# Side-chain swaps in a minibinder against a DUF1508 protein

The target is a DUF1508 domain-containing protein from an unclassified Dyadobacter.

Target sequence: MEKFIIKKQANEKLVFELLAGNDQVIITSEEYETRVDSENGILSVQTNSHLHSRYKQMESPEGEHFFILRSSNDKVIAISGLFHTKIELSVRIQIVMEIGRSEEVEDLALH

Starting binder: MIVERHAFKVDGHTITVEVTDEGKYIVFLDDKELFTAESLDDLSSSEVESAKDPDLPFATAEELAEVAKLYIRWLNNNR

Backbone model:
């Protein structure tokens, strides 16, 4: 099931992940100090994810590909994992464009 | 040719963003290349022209430093 997961990191800051089917993490957010900030970050994904212009492609020196998702004010919201080809990257962007408005949120940071 | 160079300190390391005269961005952590990006690639003709405008809100070097922080964290968590 496509959903957002909020997790607490070892440094006590929060991140969220967007999961596709089979619990595959497609994007991971920046760090947030509070749950409210992490929820606002999820809202940013929900409002920007259908806009192709908000995605930017990048390449590692090893020739792998990843993308970032940006807000309307050019702030980086989230980063993808690494993909071996541009075709895989394009498919993953399309998946995020289709599922990024999911209202399913699971908060694993329990406090 | 490198036409701009920006440095950002992060947790005792230095992130360096170099911009070429062809609009390519090269991002380093302590002199090791992390990734490259084109001048906000995937832009339409109008978006490319906007990226060249110096008064746009696209502070690309600072944005790429933020991307570098996320990328390093992702690598540390997923290698």
């Amino acid at each position: 099931m496509e959903k957002f997961i909020i997790k607490k990191q070892a440094n006590e800051k929060l991140v969220f992940e967007l999961l596709a089917g089979n619990d595959q993490v497609i994007i991971t957010s920046e760090e947030y100090e509070t749950r409210v900030d992490s929820e606002n970050g999820i809202l940013s994904v929900q409002t920007n994810s259908h806009l192709h212009s908000r995605y930017k492609q990048m390449e590692s020196p090893e020739g792998e590909h990843f993308f970032i998702l940006r807000s309307s004010n050019d702030k980086v919201i989230a980063i993808s994992g690494l993909f071996h080809t541009k075709i895989e990257l394009s498919v993953r962007i399309q998946i995020v464009m289709e599922i990024g408005r999911s209202e399913e949120v699971e908060d694993l940071a329990l406090h | 040719m490198i036409v701009e160079r920006h440095a950002f300190k992060v947790d005792g390391h230095t992130i360096t963003v170099e911009v070429t005269d062809e609009g390519k961005y090269i991002v380093f952590l302590d002199d090791k290349e992390l990734f490259t990006a084109e001048s906000l690639d995937d832009l339409s003709s109008s978006e490319v022209e906007s990226a060249k405008d110096p008064d746009l809100p696209f502070a690309t070097a600072e944005e790429l430093a933020e991307v570098a922080k996320l990328y390093i964290r992702w690598l540390n968590n997923n290698r």

All structures and binding outcomes here come from computation rather than measurement.

## Strand 4 and the loop at position 45

The binder swap L34K has a predicted outcome of lower affinity than the starting design. L34, on strand 4, only grazes target S60 and P61, yet the lysine candidate cannot be placed reliably. Such light contact does not explain the loss.

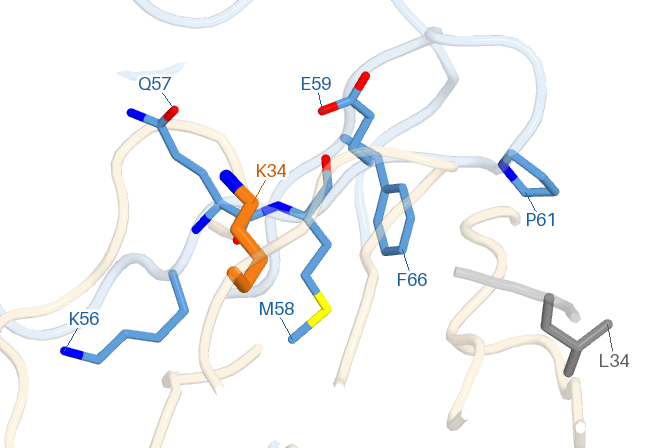
L34K overlaid on the earlier pose near target M58, E59 and P61, with the old side chain gray, the new one orange and target residues blue. The close-ups each come from a single predicted structure, whose polar contacts are dashed; some don't hold up in repeat predictions, and the text doesn't count them.

S45Y is expected to weaken binding. The loop serine has no lasting contact with the target, and the bulkier tyrosine leaves the binding mode uncertain, so the cause is unclear.

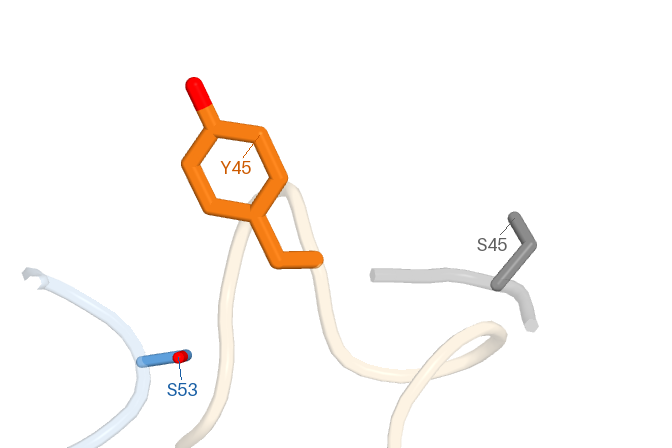
S45Y overlaid on the earlier pose, with target S53.

## Helix 2 and the strand pairing

In the L70Q candidate, modelled binding is weaker than in the running best, still the starting design. Binder L70, on helix 2, rests against target E30, V76 and I79. Glutamine yields no dependable complex, perhaps because its polar amide suits the valine and isoleucine poorly.

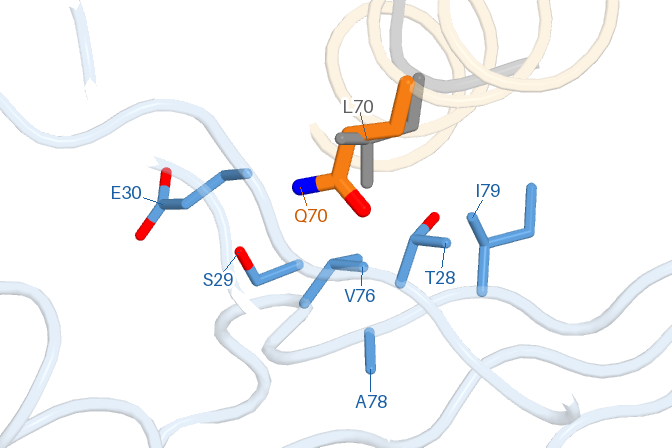
L70Q with target E30, V76 and I79.

With L70F, predicted binding gets worse. Phenylalanine keeps the position hydrophobic, but no clear arrangement replaces the leucine's contacts. This suggests that shape matters here as well as polarity.

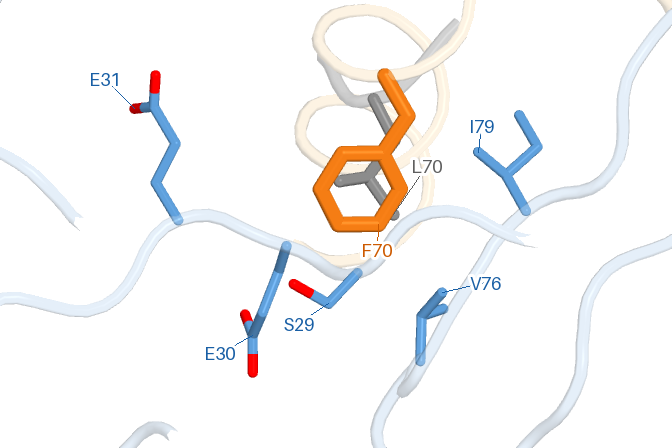
L70F with target E30, V76 and I79.

For T36N, the prediction is a loss of affinity. Binder T36 joins strand 4 to target E59 through backbone hydrogen bonding, while the asparagine candidate does not dock convincingly. Threonine favors strands more than asparagine does, so the swap may loosen that pairing.

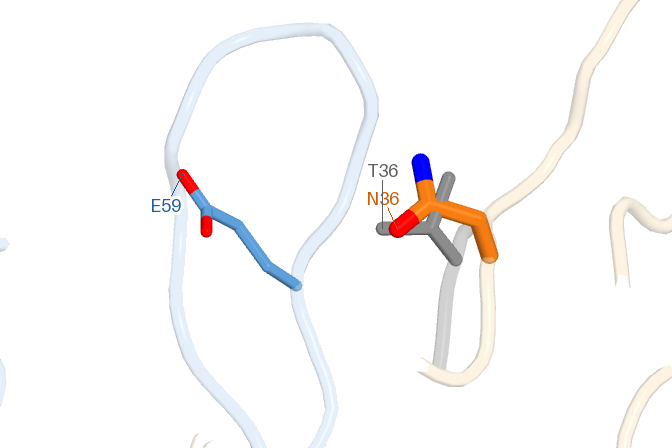
T36N with target E59.

L75A is expected to weaken binding. The helix 2 leucine merely brushes target L82, and with alanine the complex is poorly defined. The larger side chain may support the binder's own fold, although the contacts cannot show this.

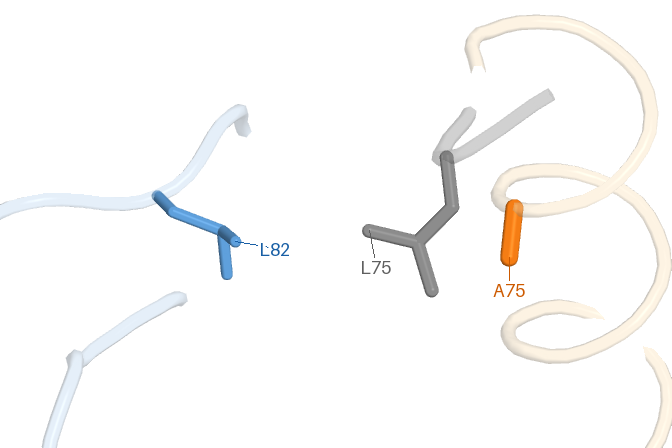
L75A with target L82.

## Helix 2 from position 63 to 71

The E63P candidate is modelled to bind about as strongly as the running best. Binder E63 lies against target R70 and V76 and forms a salt bridge with R70, whereas proline just skims target D74 and V76.

The binder also repositions: T36 loses its pairing with target E59, and A37 and L64 leave target M58. Binder D55 and L56 gain hydrogen bonds to target Q57 and R70, respectively, and binder F58 meets target K56. These changes may offset one another, and the swap is not kept.

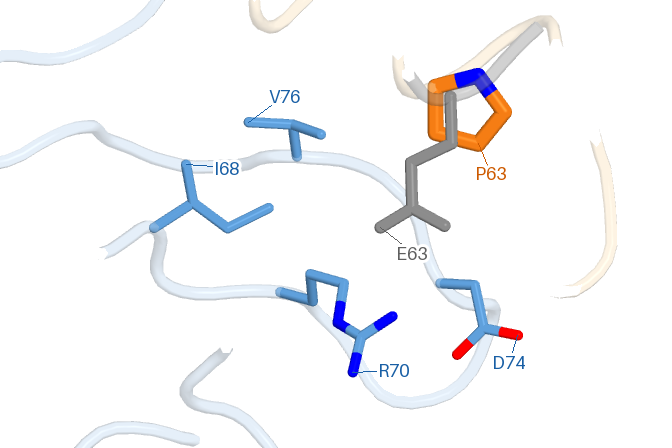
E63P with target R70, D74 and V76.

With E63D, predicted binding gets worse. Aspartate keeps the charge on a shorter side chain, but gives no trustworthy pose. Negative charge alone appears insufficient at this position.

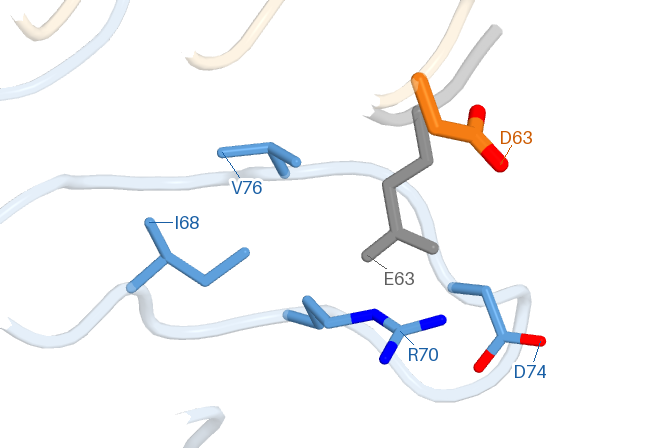
E63D with target I68, R70 and V76.

For E63A, the prediction is essentially no change in affinity, so glutamate stays. Alanine makes no consistent target contact. Elsewhere, binder L40 reaches target K56 and binder V67 loses target V76. As with proline, the salt bridge seems dispensable, so losing it would not by itself explain the aspartate result.

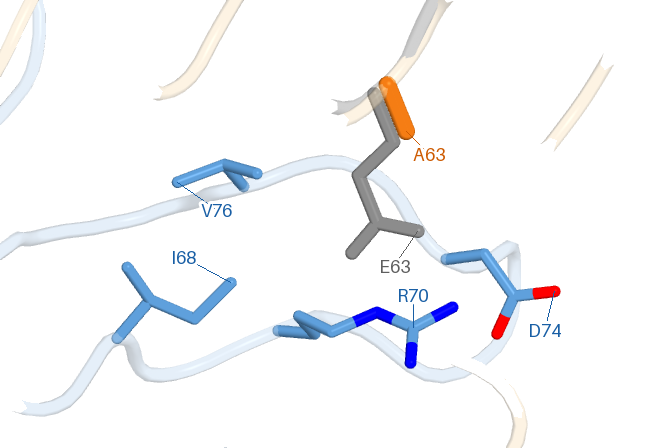
E63A with target R70, D74 and V76.

V67W is expected to weaken binding. Binder V67 nestles among target M58, I68 and V76, while the tryptophan candidate finds no convincing fit. The indole is probably too large for this hydrophobic patch.

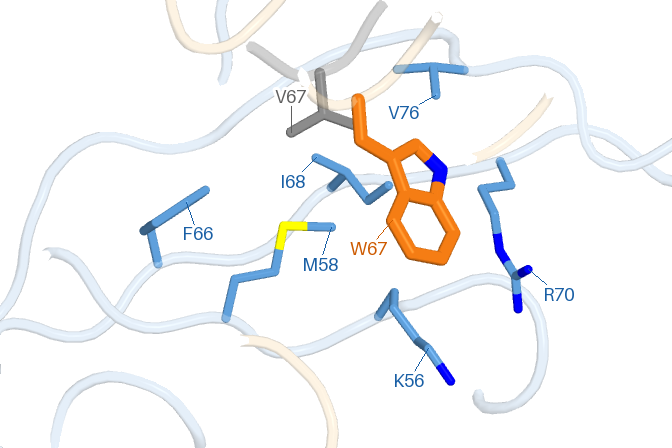
V67W with target M58, I68 and V76.

In the Y71L candidate, modelled binding is weaker than in the running best. Binder Y71 leans on target F66 and I79, and leucine leaves the placement in doubt. It may lack the reach and flat aromatic face needed to cover them.

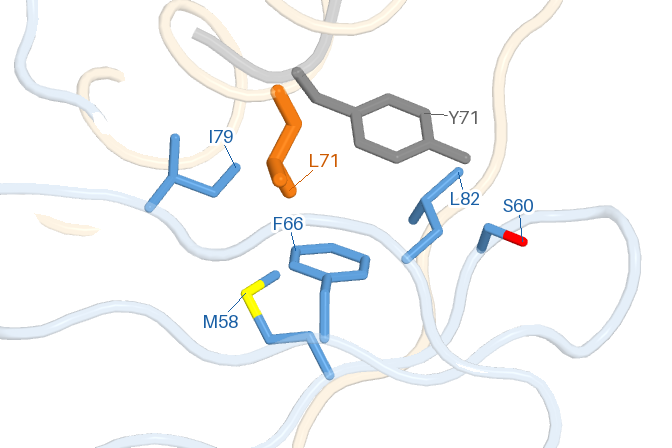
Y71L with target F66 and I79.

## The loop before helix 2 and the hydrophobic face

With A59S, predicted binding gets far better, and this candidate becomes the running best. Neither alanine nor serine holds a contact with the target from this loop position. Binder L40 gains contact with target K56, and binder E63 stops touching target V76.

The L40 contact also appears in E63A without benefit, so these changes do not readily explain the gain. The serine hydroxyl may instead steady the loop leading into helix 2.

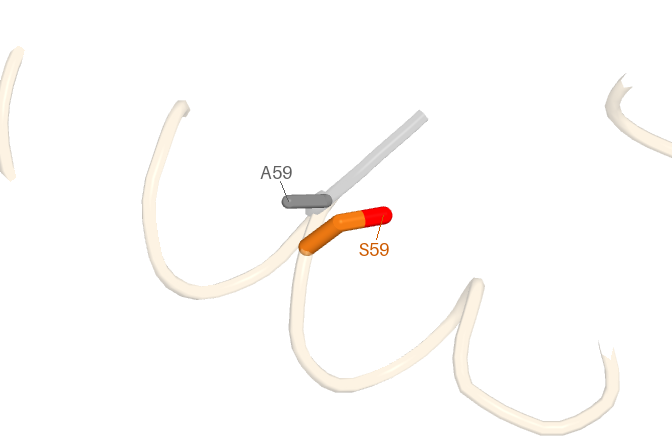
A59S, with no target residue near enough to show.

For E63Y, on the A59S background, the prediction is a loss of affinity. Tyrosine trades the salt bridge to target R70 for packing against target I68, R70 and V76. More contact is not automatically helpful: since alanine and proline are tolerated earlier, the ring itself may sit awkwardly.

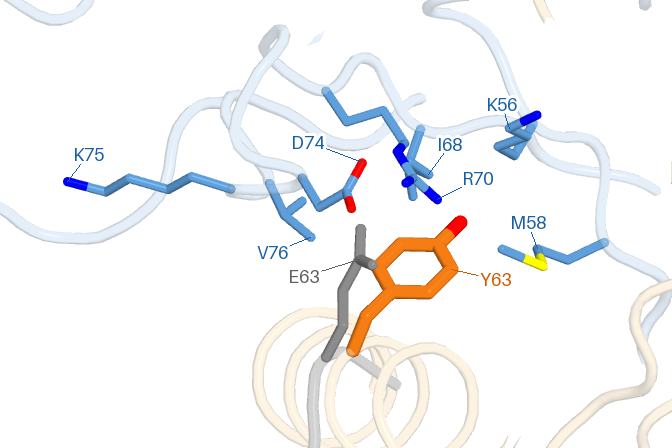
E63Y with target I68, R70 and V76.

L70K is expected to weaken binding greatly. In the running best, binder L70 touches target E30, V76, A78 and I79. Lysine could in principle pair with E30, but no reliable complex emerges. Placing a charge against the otherwise nonpolar patch probably costs too much.

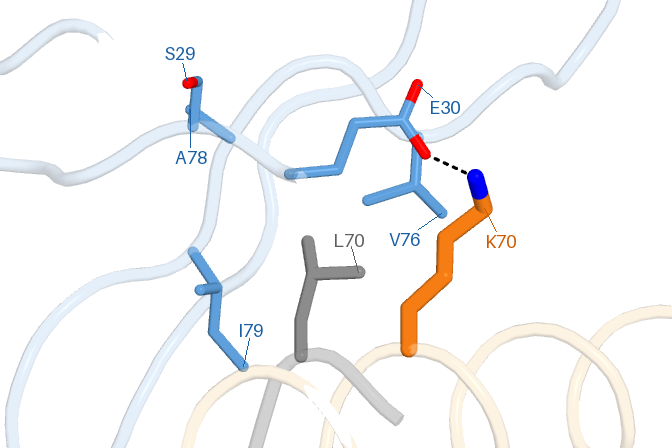
L70K with target E30, V76, A78 and I79.

In the F35W candidate, modelled binding is far weaker than in the running best. Binder F35 extends from strand 4 onto target M58 and F66, and tryptophan leaves the docking unresolved. A site that accommodates a phenyl ring may have no room for an indole.

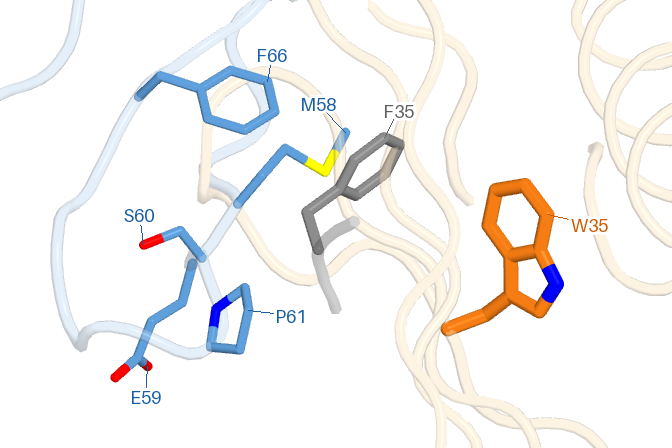
F35W overlaid on the earlier pose, with target M58 and F66.

With L70F, now combined with A59S, predicted binding gets far worse. Again, no credible pose replaces the leucine's contacts with target E30, V76, A78 and I79. Together with glutamine and lysine, this points to a preference for a flexible, medium-sized aliphatic group.

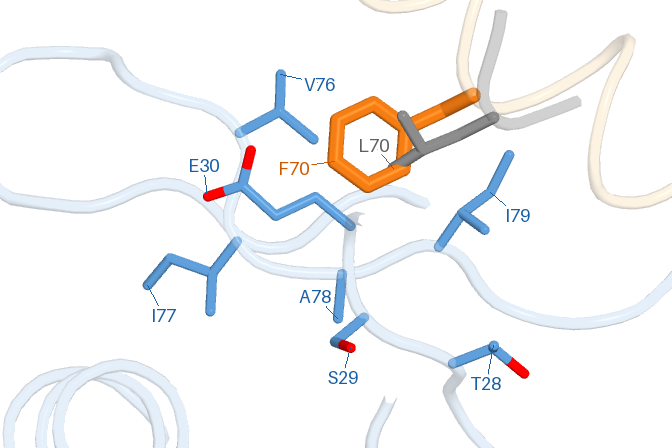
L70F on the A59S background, with target E30, V76, A78 and I79.

## Strands 1 and 2

For V10A, the prediction is a gain of affinity, making A59S+V10A the running best. Neither side chain at this strand 1 position engages the target consistently. The contacts offer no explanation, and the effect may act through the binder's fold.

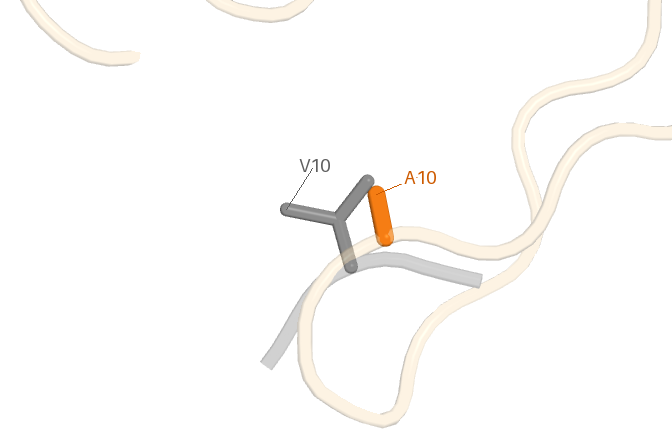
V10A, with no target residue within drawing range.

H13K is expected to leave binding about unchanged and is not carried forward. Both histidine and lysine, on strand 2, lack a stable target contact. Binder L40 gains hydrogen bonds from its backbone to target K56 and R70, without evident benefit.

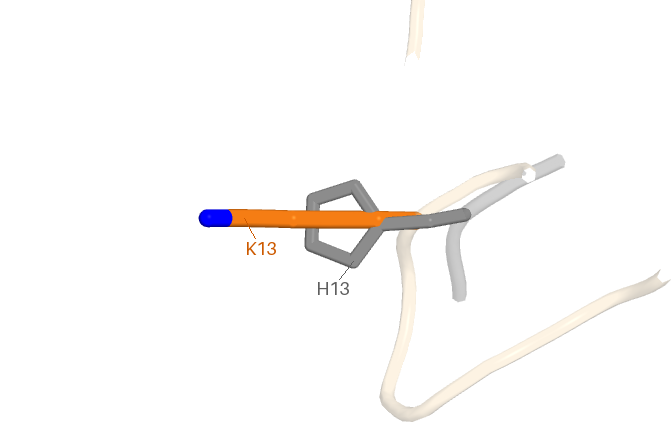
H13K, with no target residue close enough to include.

In the H6Y candidate, modelled binding is stronger than in the running best, and the swap is kept. Neither residue at position 6 holds onto the target, but the binder settles differently. Binder E33 leaves target P61, and binder F35 leaves target M58 and F66.

Strand 1 takes over: binder F8 covers M58 and F66, and binder K9 pairs its backbone with target E59. The tyrosine probably acts indirectly by favoring this arrangement.

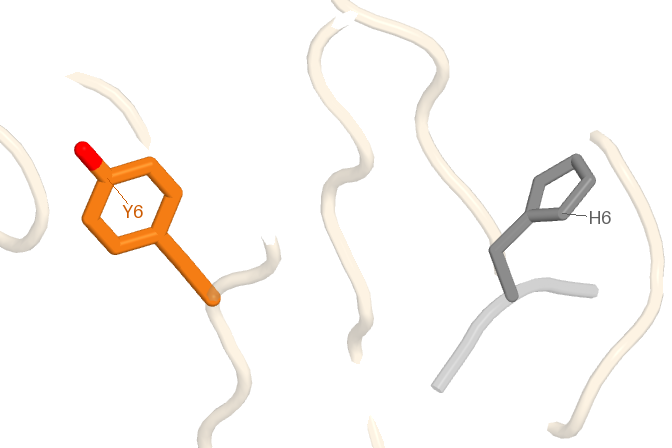
H6Y with the old binder overlaid on the new pose and no target residue near enough to draw.

## The whole interface

The best design overall is H6Y+V10A+A59S. It has a confidently modelled interface and is predicted to bind far better than the starting design.

Final binder: MIVERYAFKADGHTITVEVTDEGKYIVFLDDKELFTAESLDDLSSSEVESAKDPDLPFSTAEELAEVAKLYIRWLNNNR

In this pose, binder A10 touches target M58, and binder S59 hydrogen-bonds to target D74. Neither contact is seen when its swap is introduced, so neither accounts for that earlier gain.

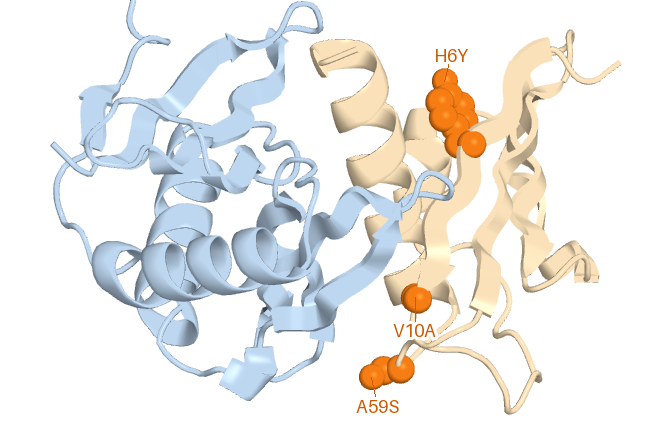
The final complex, with the target pale blue, the binder pale orange and side chains that differ from the start as orange spheres.

## What the target wants

The predictions favor a binder strand that pairs with the backbone of target E59 and lays a phenylalanine over target M58 and F66. Binder T36 and F35 fill these roles at the start, and K9 and F8 do so in the final design.

They also favor closely fitted hydrophobic side chains along helix 2. These are valine at 67 against target M58 and I68, leucine at 70 against target V76 and I79, and tyrosine at 71 against target F66. Binder W74 covers target G81 and L82, although no swap tests it.

Salt bridges surround this face: binder D11 with target K56, binder D41 with target K13, binder E63 with target R70, and binder K69 and R73 with target E31. Only the E63 bridge is tested, and it appears optional on the starting background.

The predictions argue against tryptophan at binder positions 35 and 67, glutamine, lysine or phenylalanine at 70, leucine at 71, and aspartate or tyrosine at 63. They also disfavor L34K, T36N, S45Y and L75A. Positions without direct contact deserve attention too, since serine at 59, alanine at 10 and tyrosine at 6 each improve predicted binding without a stable target contact when introduced.